A phenylalanine in a loop of ketosteroid isomerase, here from Bacteroidota, is the landmark of this site, with both CDR2 and CDR3 of the starting nanobody gathered around it. All the structures and outcomes that follow are computed, and none has been measured.

Target sequence: MENQIHNLIKKAYLAFNSRDISTALSTFHENVEWPKAFEGGYVNGHKEIREYWTRQWTEINAIVEPISIIEISKQKYEVKLHQLVKDLQGEILFDGIIKHIFTVKDNLLSRMDIELD

Starting nanobody: QVQLQESGGGLVQAGGSLRLSCTTSGFTDSRPVLSWFRQAPGEEREFVGAITLILGNTDYADSVKGRFTISRDNAKNTFYLQMNSLKTEDTAVYYCAASDHIFLTRSFLRRAKYWGQGTQVTVSS

Computed backbone of the complex, before any changes:
Amino acid sequence: MENQIHNLIKKAYLAFNSRDISTALSTFHENVEWPKAFEGGYVNGHKEIREYWTRQWTEINAIVEPISIIEISKQKYEVKLHQLVKDLQGEILFDGIIKHIFTVKDNLLSRMDIELD
Amino acid sequence: QVQLQESGGGLVQAGGSLRLSCTTSGFTDSRPVLSWFRQAPGEEREFVGAITLILGNTDYADSVKGRFTISRDNAKNTFYLQMNSLKTEDTAVYYCAASDHIFLTRSFLRRAKYWGQGTQVTVSS
Repeated sequence: MENQIHNLIKKAYLAFNSRDISTALSTFHENVEWPKAFEGGYVNGHKEIREYWTRQWTEINAIVEPISIIEISKQKYEVKLHQLVKDLQGEILFDGIIKHIFTVKDNLLSRMDIELD
Repeated sequence: QVQLQESGGGLVQAGGSLRLSCTTSGFTDSRPVLSWFRQAPGEEREFVGAITLILGNTDYADSVKGRFTISRDNAKNTFYLQMNSLKTEDTAVYYCAASDHIFLTRSFLRRAKYWGQGTQVTVSS
């Protein structure tokens, strides 16, 4: 069952995979909270996400492919996904299944949390 | 088989310094996140800090920020915890750990797949 938020999440992943930062940010609330998965802590807002992703891409290439998107409660969605991370030489640094928990506010993605499984 | 071995623990006076080493062996070519934890008697194991092989990023518990530094030897399978300005509350058994992922999420690090046997650090006043 597909809805507006499912499409928003798919749009965000497609934009991230193509490094289309502007399109990815259009799916995010202006006060979005996003984890720095490889640095620790969170960044907040569009400017900090752009800075973080731009920096990260100087060191790694990452692809995220959603497998399922499930609304687990009002304003919260669980995404099961396959993530592949390579260094710039093409060596695989991570290849596995993880979960993203998205919080929604004002019909935009306002927070993401990373979980195992 | 993957093994982690801590060394460098001991008795030190408050205000002093100590450097712990963690030697890793048996890893394939992927060693994504290396971390330090500590456990005082009667307490739960506490995150101290971690370092990733990607970018060399580090994260530290608030209680040790500015006093402890994690580093690695580029030529060896060894990483270190440099502990400065030690306090009596730093007394604990210190463990190194290795995760089979690349994330610095502390809940993930606590569930690390591989752990050392621990080395005692005792800080006297």

Numbering runs sequentially along each chain, without an antibody scheme, making that target residue Phe38. Each variant is built on, and compared with, the best design so far, called the template.

## Position 101

The first substitution is histidine 101 to asparagine, at a CDR3 position resting against target Phe94. The variant comes out ahead in the prediction and becomes the template. Asn101 keeps that contact, while binder Asp59 now meets target Gly40 and binder Thr105 reaches target Ala37 and Ile114. The smaller side chain may let the nanobody settle more closely.

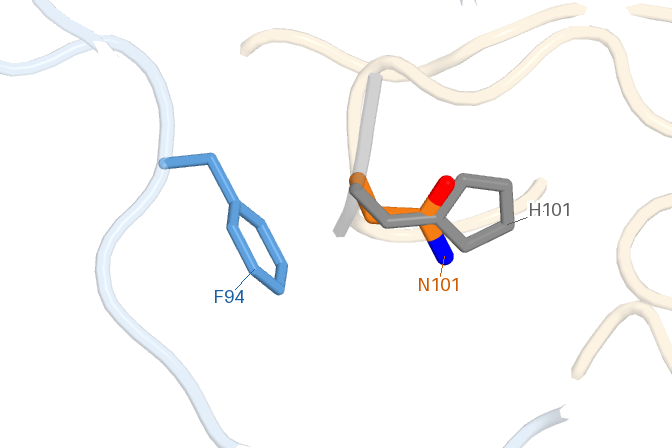
Histidine 101 to asparagine beside target Phe94, with the old side chain gray, the new one orange and the target blue. In every panel, a dashed line is a polar contact in that particular model; the discussion ignores those that don't recur across predictions.

## Positions 55 and 108

Leucine 55 to valine in CDR2 is paired with phenylalanine 108 to tyrosine in CDR3. The leucine touches target Phe38, and the phenylalanine covers target strand residues Ile98, Ile114, Glu115 and Leu116. The pair falls far behind. No reliable pose emerges, so the shorter valine and the added hydroxyl both remain suspects.

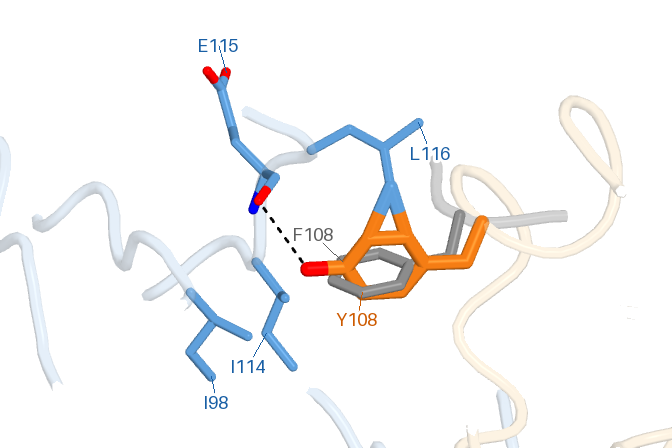
Phenylalanine 108 to tyrosine, with target Ile98, Ile114, Glu115 and Leu116.

## Position 107

Serine 107 to aspartate alters a CDR3 residue hydrogen-bonded to the backbone of target Ile114. The prediction is about level, and the serine stays. Aspartate bonds to the backbone of target Leu116 instead, apparently an even trade along the same strand.

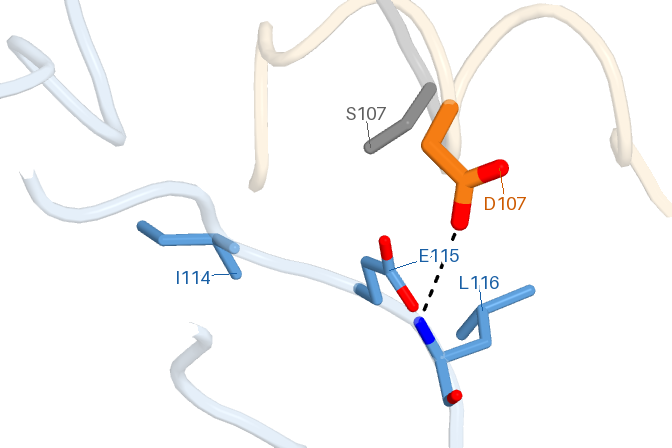
Serine 107 to aspartate, with target Ile114, Glu115 and Leu116.

## Position 105

Threonine 105 to isoleucine changes a CDR3 contact with target Ala37 and Ile114. The variant roughly ties with the template and is not kept. Ile105 touches only target Ile114, and binder Ser107 loses its hydrogen bond. Gains elsewhere, including binder Leu104 against target Gly40, may compensate.

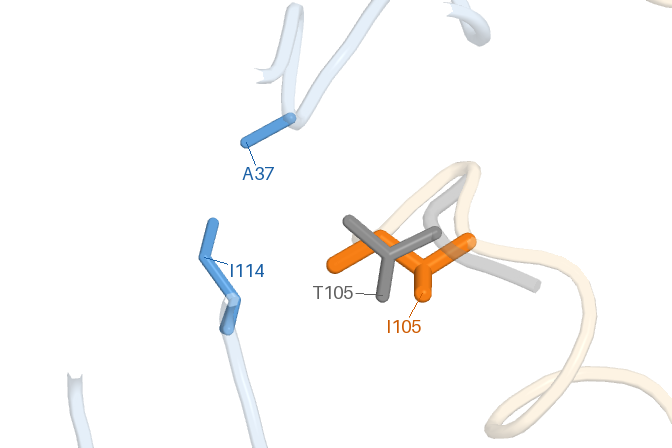
Threonine 105 to isoleucine, with target Ala37 and Ile114.

## Position 55

Next comes leucine 55 to aspartate, where CDR2 leans on target Phe38. The prediction puts it far behind, without a dependable docking arrangement. A carboxylate is costly to strip of water and probably a poor partner for that aromatic ring.

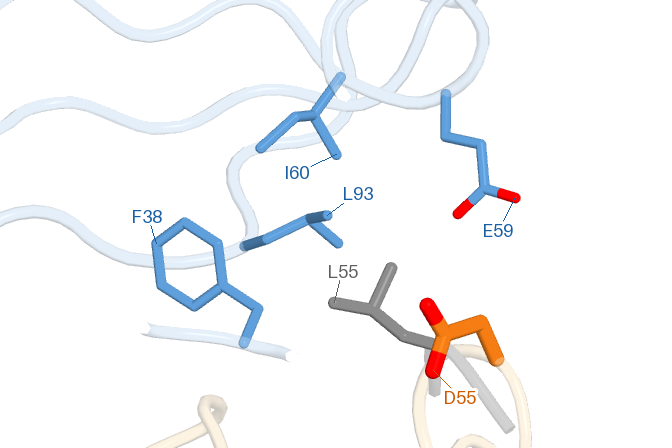
Leucine 55 to aspartate, overlaid on the template's pose, with target Phe38, Glu59, Ile60 and Leu93.

## Positions 57 and 111

Asparagine 57 to lysine in CDR2 accompanies arginine 111 to asparagine in CDR3. The original Asn57 hydrogen-bonds to the target's Phe38 backbone and touches its Glu39, while Arg111 lies against target Leu116. This variant comes out ahead, and both substitutions enter the template.

Lys57 gives up the hydrogen bond, stays against target Glu39 and forms a salt bridge with target Glu59, though near the target's positively charged Arg55. Asn111 still touches target Leu116, and CDR3 adds contacts with target Ile114 and Glu115. Neither substitution, nor the salt bridge, can be credited alone.

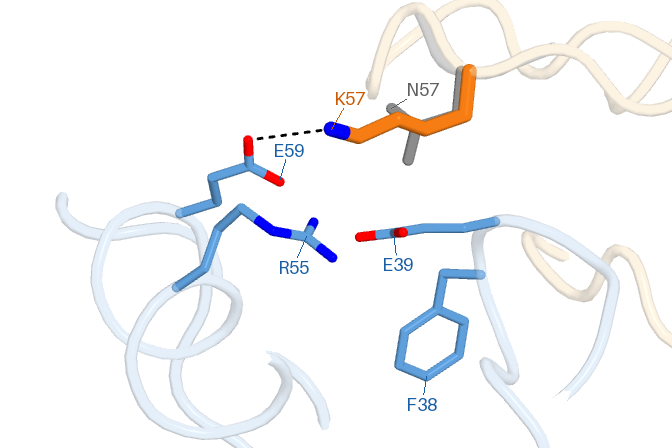
Asparagine 57 to lysine, with target Phe38, Glu39, Arg55 and Glu59.

## Positions 102 and 108

Within CDR3, isoleucine 102 to leucine joins phenylalanine 108 to tyrosine. The isoleucine nestles among target Phe38, Val85, Leu93 and Phe94, and the phenylalanine spans target Ile98 and residues 114 to 116. Together they come out behind. Leu102 loses target Val85 and Phe94, and Tyr108 loses target Ile98, so either could be loosening the hydrophobic fit.

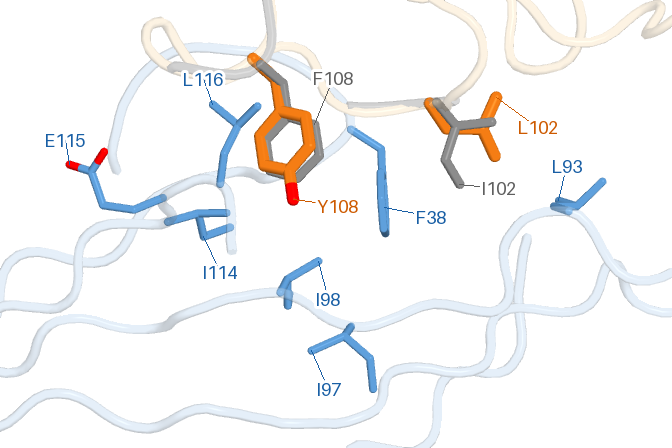
Isoleucine 102 to leucine and phenylalanine 108 to tyrosine, with target residues including Phe38, Leu93, Ile98 and Ile114.

## Position 52

Threonine 52 to asparagine replaces a CDR2 residue that only grazes target Phe38. The variant moves ahead in the prediction and is carried forward. Asn52 hydrogen-bonds to that residue's backbone, plausibly because its amide reaches farther than threonine's hydroxyl.

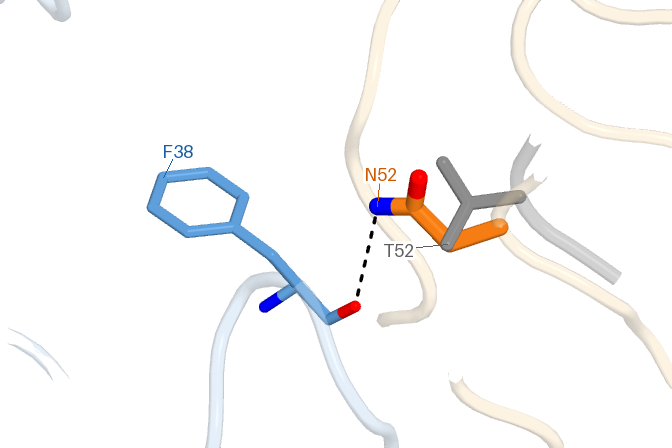
Threonine 52 to asparagine, with target Phe38.

## Position 102

Isoleucine 102 to phenylalanine revisits the target cluster of Phe38, Val85, Leu93 and Phe94. This one trails the template. The ring picks up target Ile60 but leaves Phe94, as leucine did, suggesting that isoleucine's shape matters beyond its hydrophobicity.

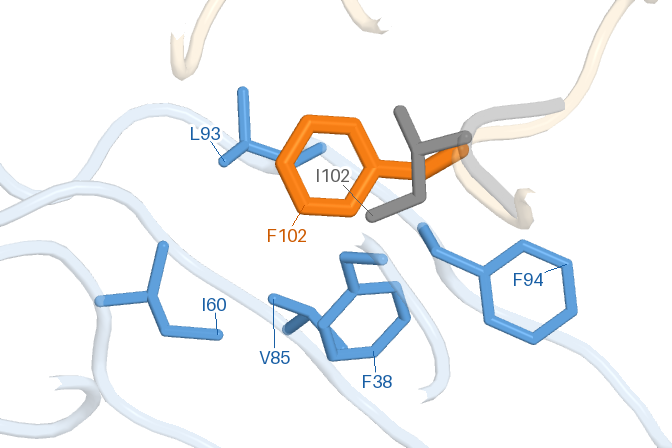
Isoleucine 102 to phenylalanine, with target Phe38, Ile60, Val85, Leu93 and Phe94.

## Position 103

Phenylalanine 103 to isoleucine exchanges a CDR3 ring that contacts target Ala37, Phe38, Phe94, Ile98 and Ile114. The variant lands far behind. Ile103 merely brushes target Ala37, Phe38, Gln83 and Ile98, and binder Asn52 loses its hydrogen bond. Isoleucine seems too short to bridge the target's loop and strands.

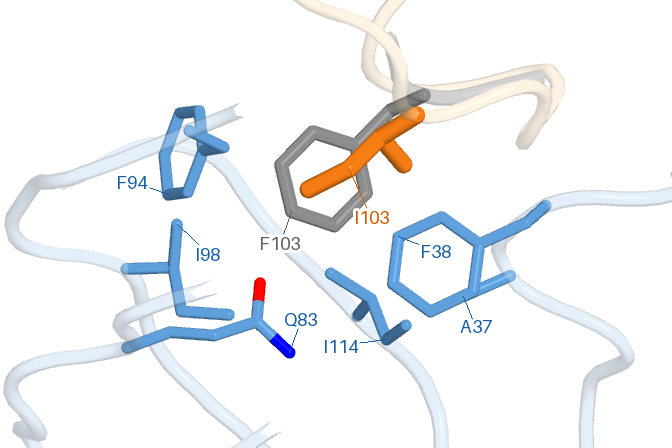
Phenylalanine 103 to isoleucine, with target Ala37, Phe38, Gln83, Phe94, Ile98 and Ile114.

## Position 55 again

Leucine 55 to phenylalanine places a ring at this contact with target Phe38. The two designs finish about even, and leucine is retained. Phe55 additionally reaches target Glu59, Ile60 and Leu93, but binder Ile54 leaves target Leu93, binder Ile102 leaves target Val85, and the Lys57 salt bridge opens. The ring appears to gain at its neighbours' expense.

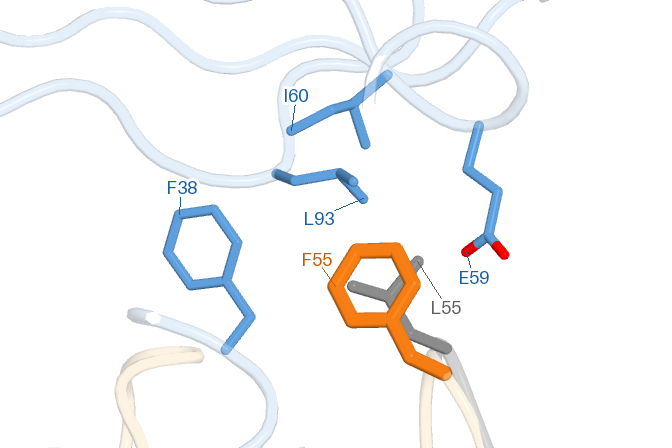
Leucine 55 to phenylalanine, with target Phe38, Glu59, Ile60 and Leu93.

## Position 103 again

Phenylalanine 103 to arginine changes the side chain lying between the target's Phe38 loop and its Phe94, Ile98 and Ile114. The result is far behind the template, with no trustworthy pose. Arginine has length, but its charge is probably unwelcome among these nonpolar residues.

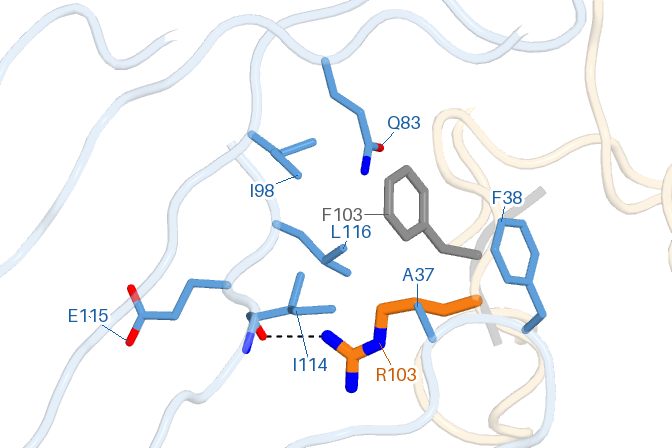
Phenylalanine 103 to arginine, with target residues including Ala37, Phe38, Ile98 and Ile114.

## Positions 55 and 111

Leucine 55 to tryptophan and asparagine 111 to isoleucine alter contacts with target Phe38 and Leu116, respectively. The combination comes out behind. Both contacts persist, and Trp55 adds target Ile60, Leu93 and a hydrogen bond to Glu59. However, binder Ile54 loses target Leu93 and binder Lys57 loses its salt bridge. Crowding by the indole is plausible, although Ile111 may contribute.

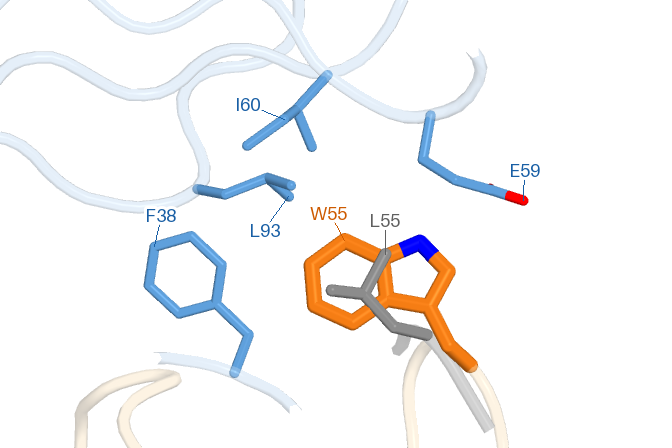
Leucine 55 to tryptophan, with target Phe38, Glu59, Ile60 and Leu93.

## Positions 57 and 103

Lysine 57 to aspartate comes with phenylalanine 103 to lysine. The original lysine pairs with target Glu59, and the ring occupies the nonpolar patch beside target Phe38. In the prediction this variant drops far behind, and its placement is uncertain. Charge at 103 is a likely cause, given the arginine result, but the substitutions are not separated.

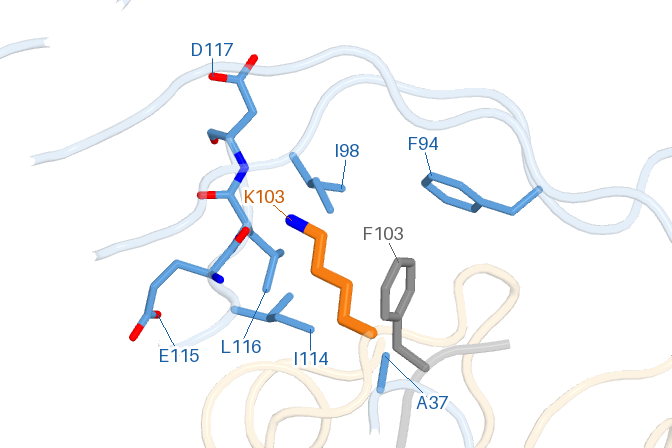
Phenylalanine 103 to lysine, overlaid on the template's pose, with target residues including Ala37, Phe94, Ile98 and Ile114.

## Position 57

Lysine 57 to glutamate reverses a charge near target Glu39, Arg55 and Glu59. The prediction hardly moves, and lysine stays. Glu57 still touches target Glu39, despite sitting close to both target carboxylates, and binder Ile102 loses target Val85. The contacts do not explain this tolerance, which suggests the salt bridge is worth little.

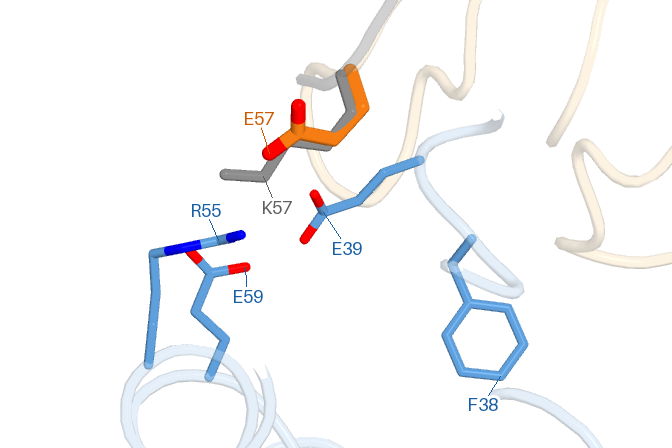
Lysine 57 to glutamate, with target Phe38, Glu39, Arg55 and Glu59.

## Position 108

Phenylalanine 108 to proline replaces the ring over target Ile98, Ile114, Glu115 and Leu116. It comes out behind by a wide margin. Pro108 makes no lasting target contact, binder Thr105 loses its contacts, and binder Ser107 loses its hydrogen bond. Beyond removing aromatic surface, proline may distort this stretch of CDR3.

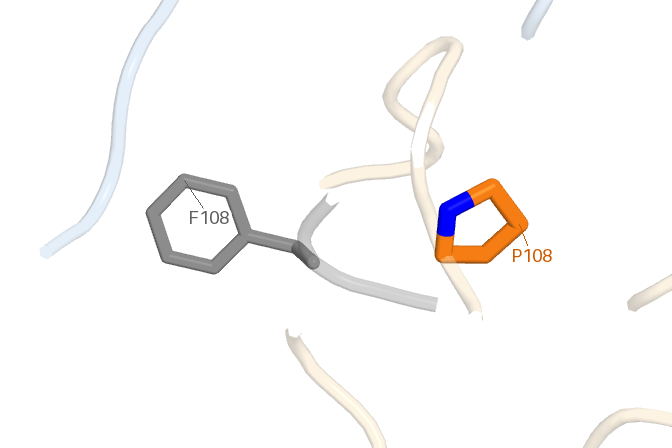
Phenylalanine 108 to proline, with the template overlaid on the new pose and no target residue near enough to draw.

## Position 52 again

Asparagine 52 to valine swaps the CDR2 residue bonded to the backbone of target Phe38. The prediction leaves this variant far behind. Valine only skims that residue, and its side chain cannot hydrogen-bond, which probably accounts for at least part of the loss.

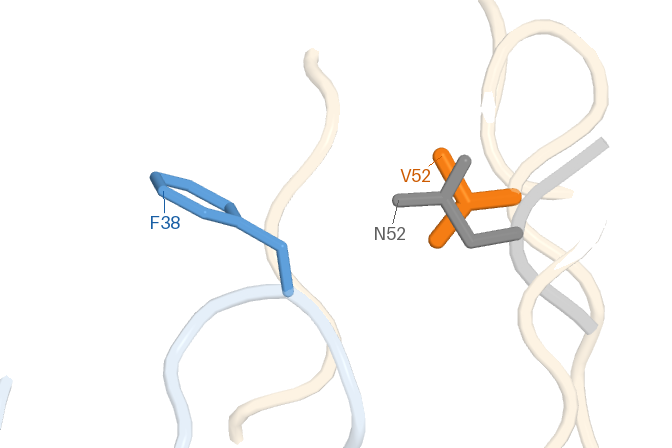
Asparagine 52 to valine, with target Phe38.

## What the target wants

The best design carries Asn52, Lys57, Asn101 and Asn111. It comes out far ahead of the starting nanobody, with a confidently predicted interface.

Final nanobody: QVQLQESGGGLVQAGGSLRLSCTTSGFTDSRPVLSWFRQAPGEEREFVGAINLILGKTDYADSVKGRFTISRDNAKNTFYLQMNSLKTEDTAVYYCAASDNIFLTRSFLRNAKYWGQGTQVTVSS

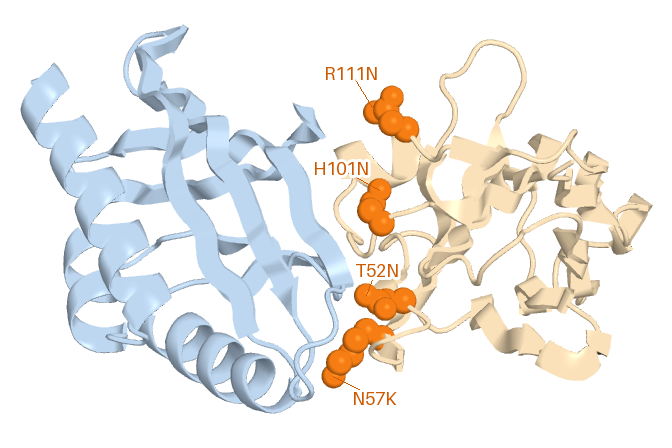
The final complex, with the target pale blue, the binder pale orange and side chains that differ from the start as orange spheres.

The predictions favor a hydrophobic CDR3 spanning the target's Phe38 loop and neighbouring strands. On the binder, that means isoleucine at 102 and phenylalanine at 103 and 108, with Leu104 making a backbone-to-backbone hydrogen bond to target Ala37. In CDR2, they favor asparagine at 52 to reach the target's Phe38 backbone, and leucine or phenylalanine at 55 to rest against the same residue.

Binder positions 57, 105 and 107 look more forgiving, with 57 accepting either charge. The changes to avoid, by these predictions, are a charged or smaller side chain at 103, aspartate at 55, phenylalanine at 102, proline at 108 and valine at 52.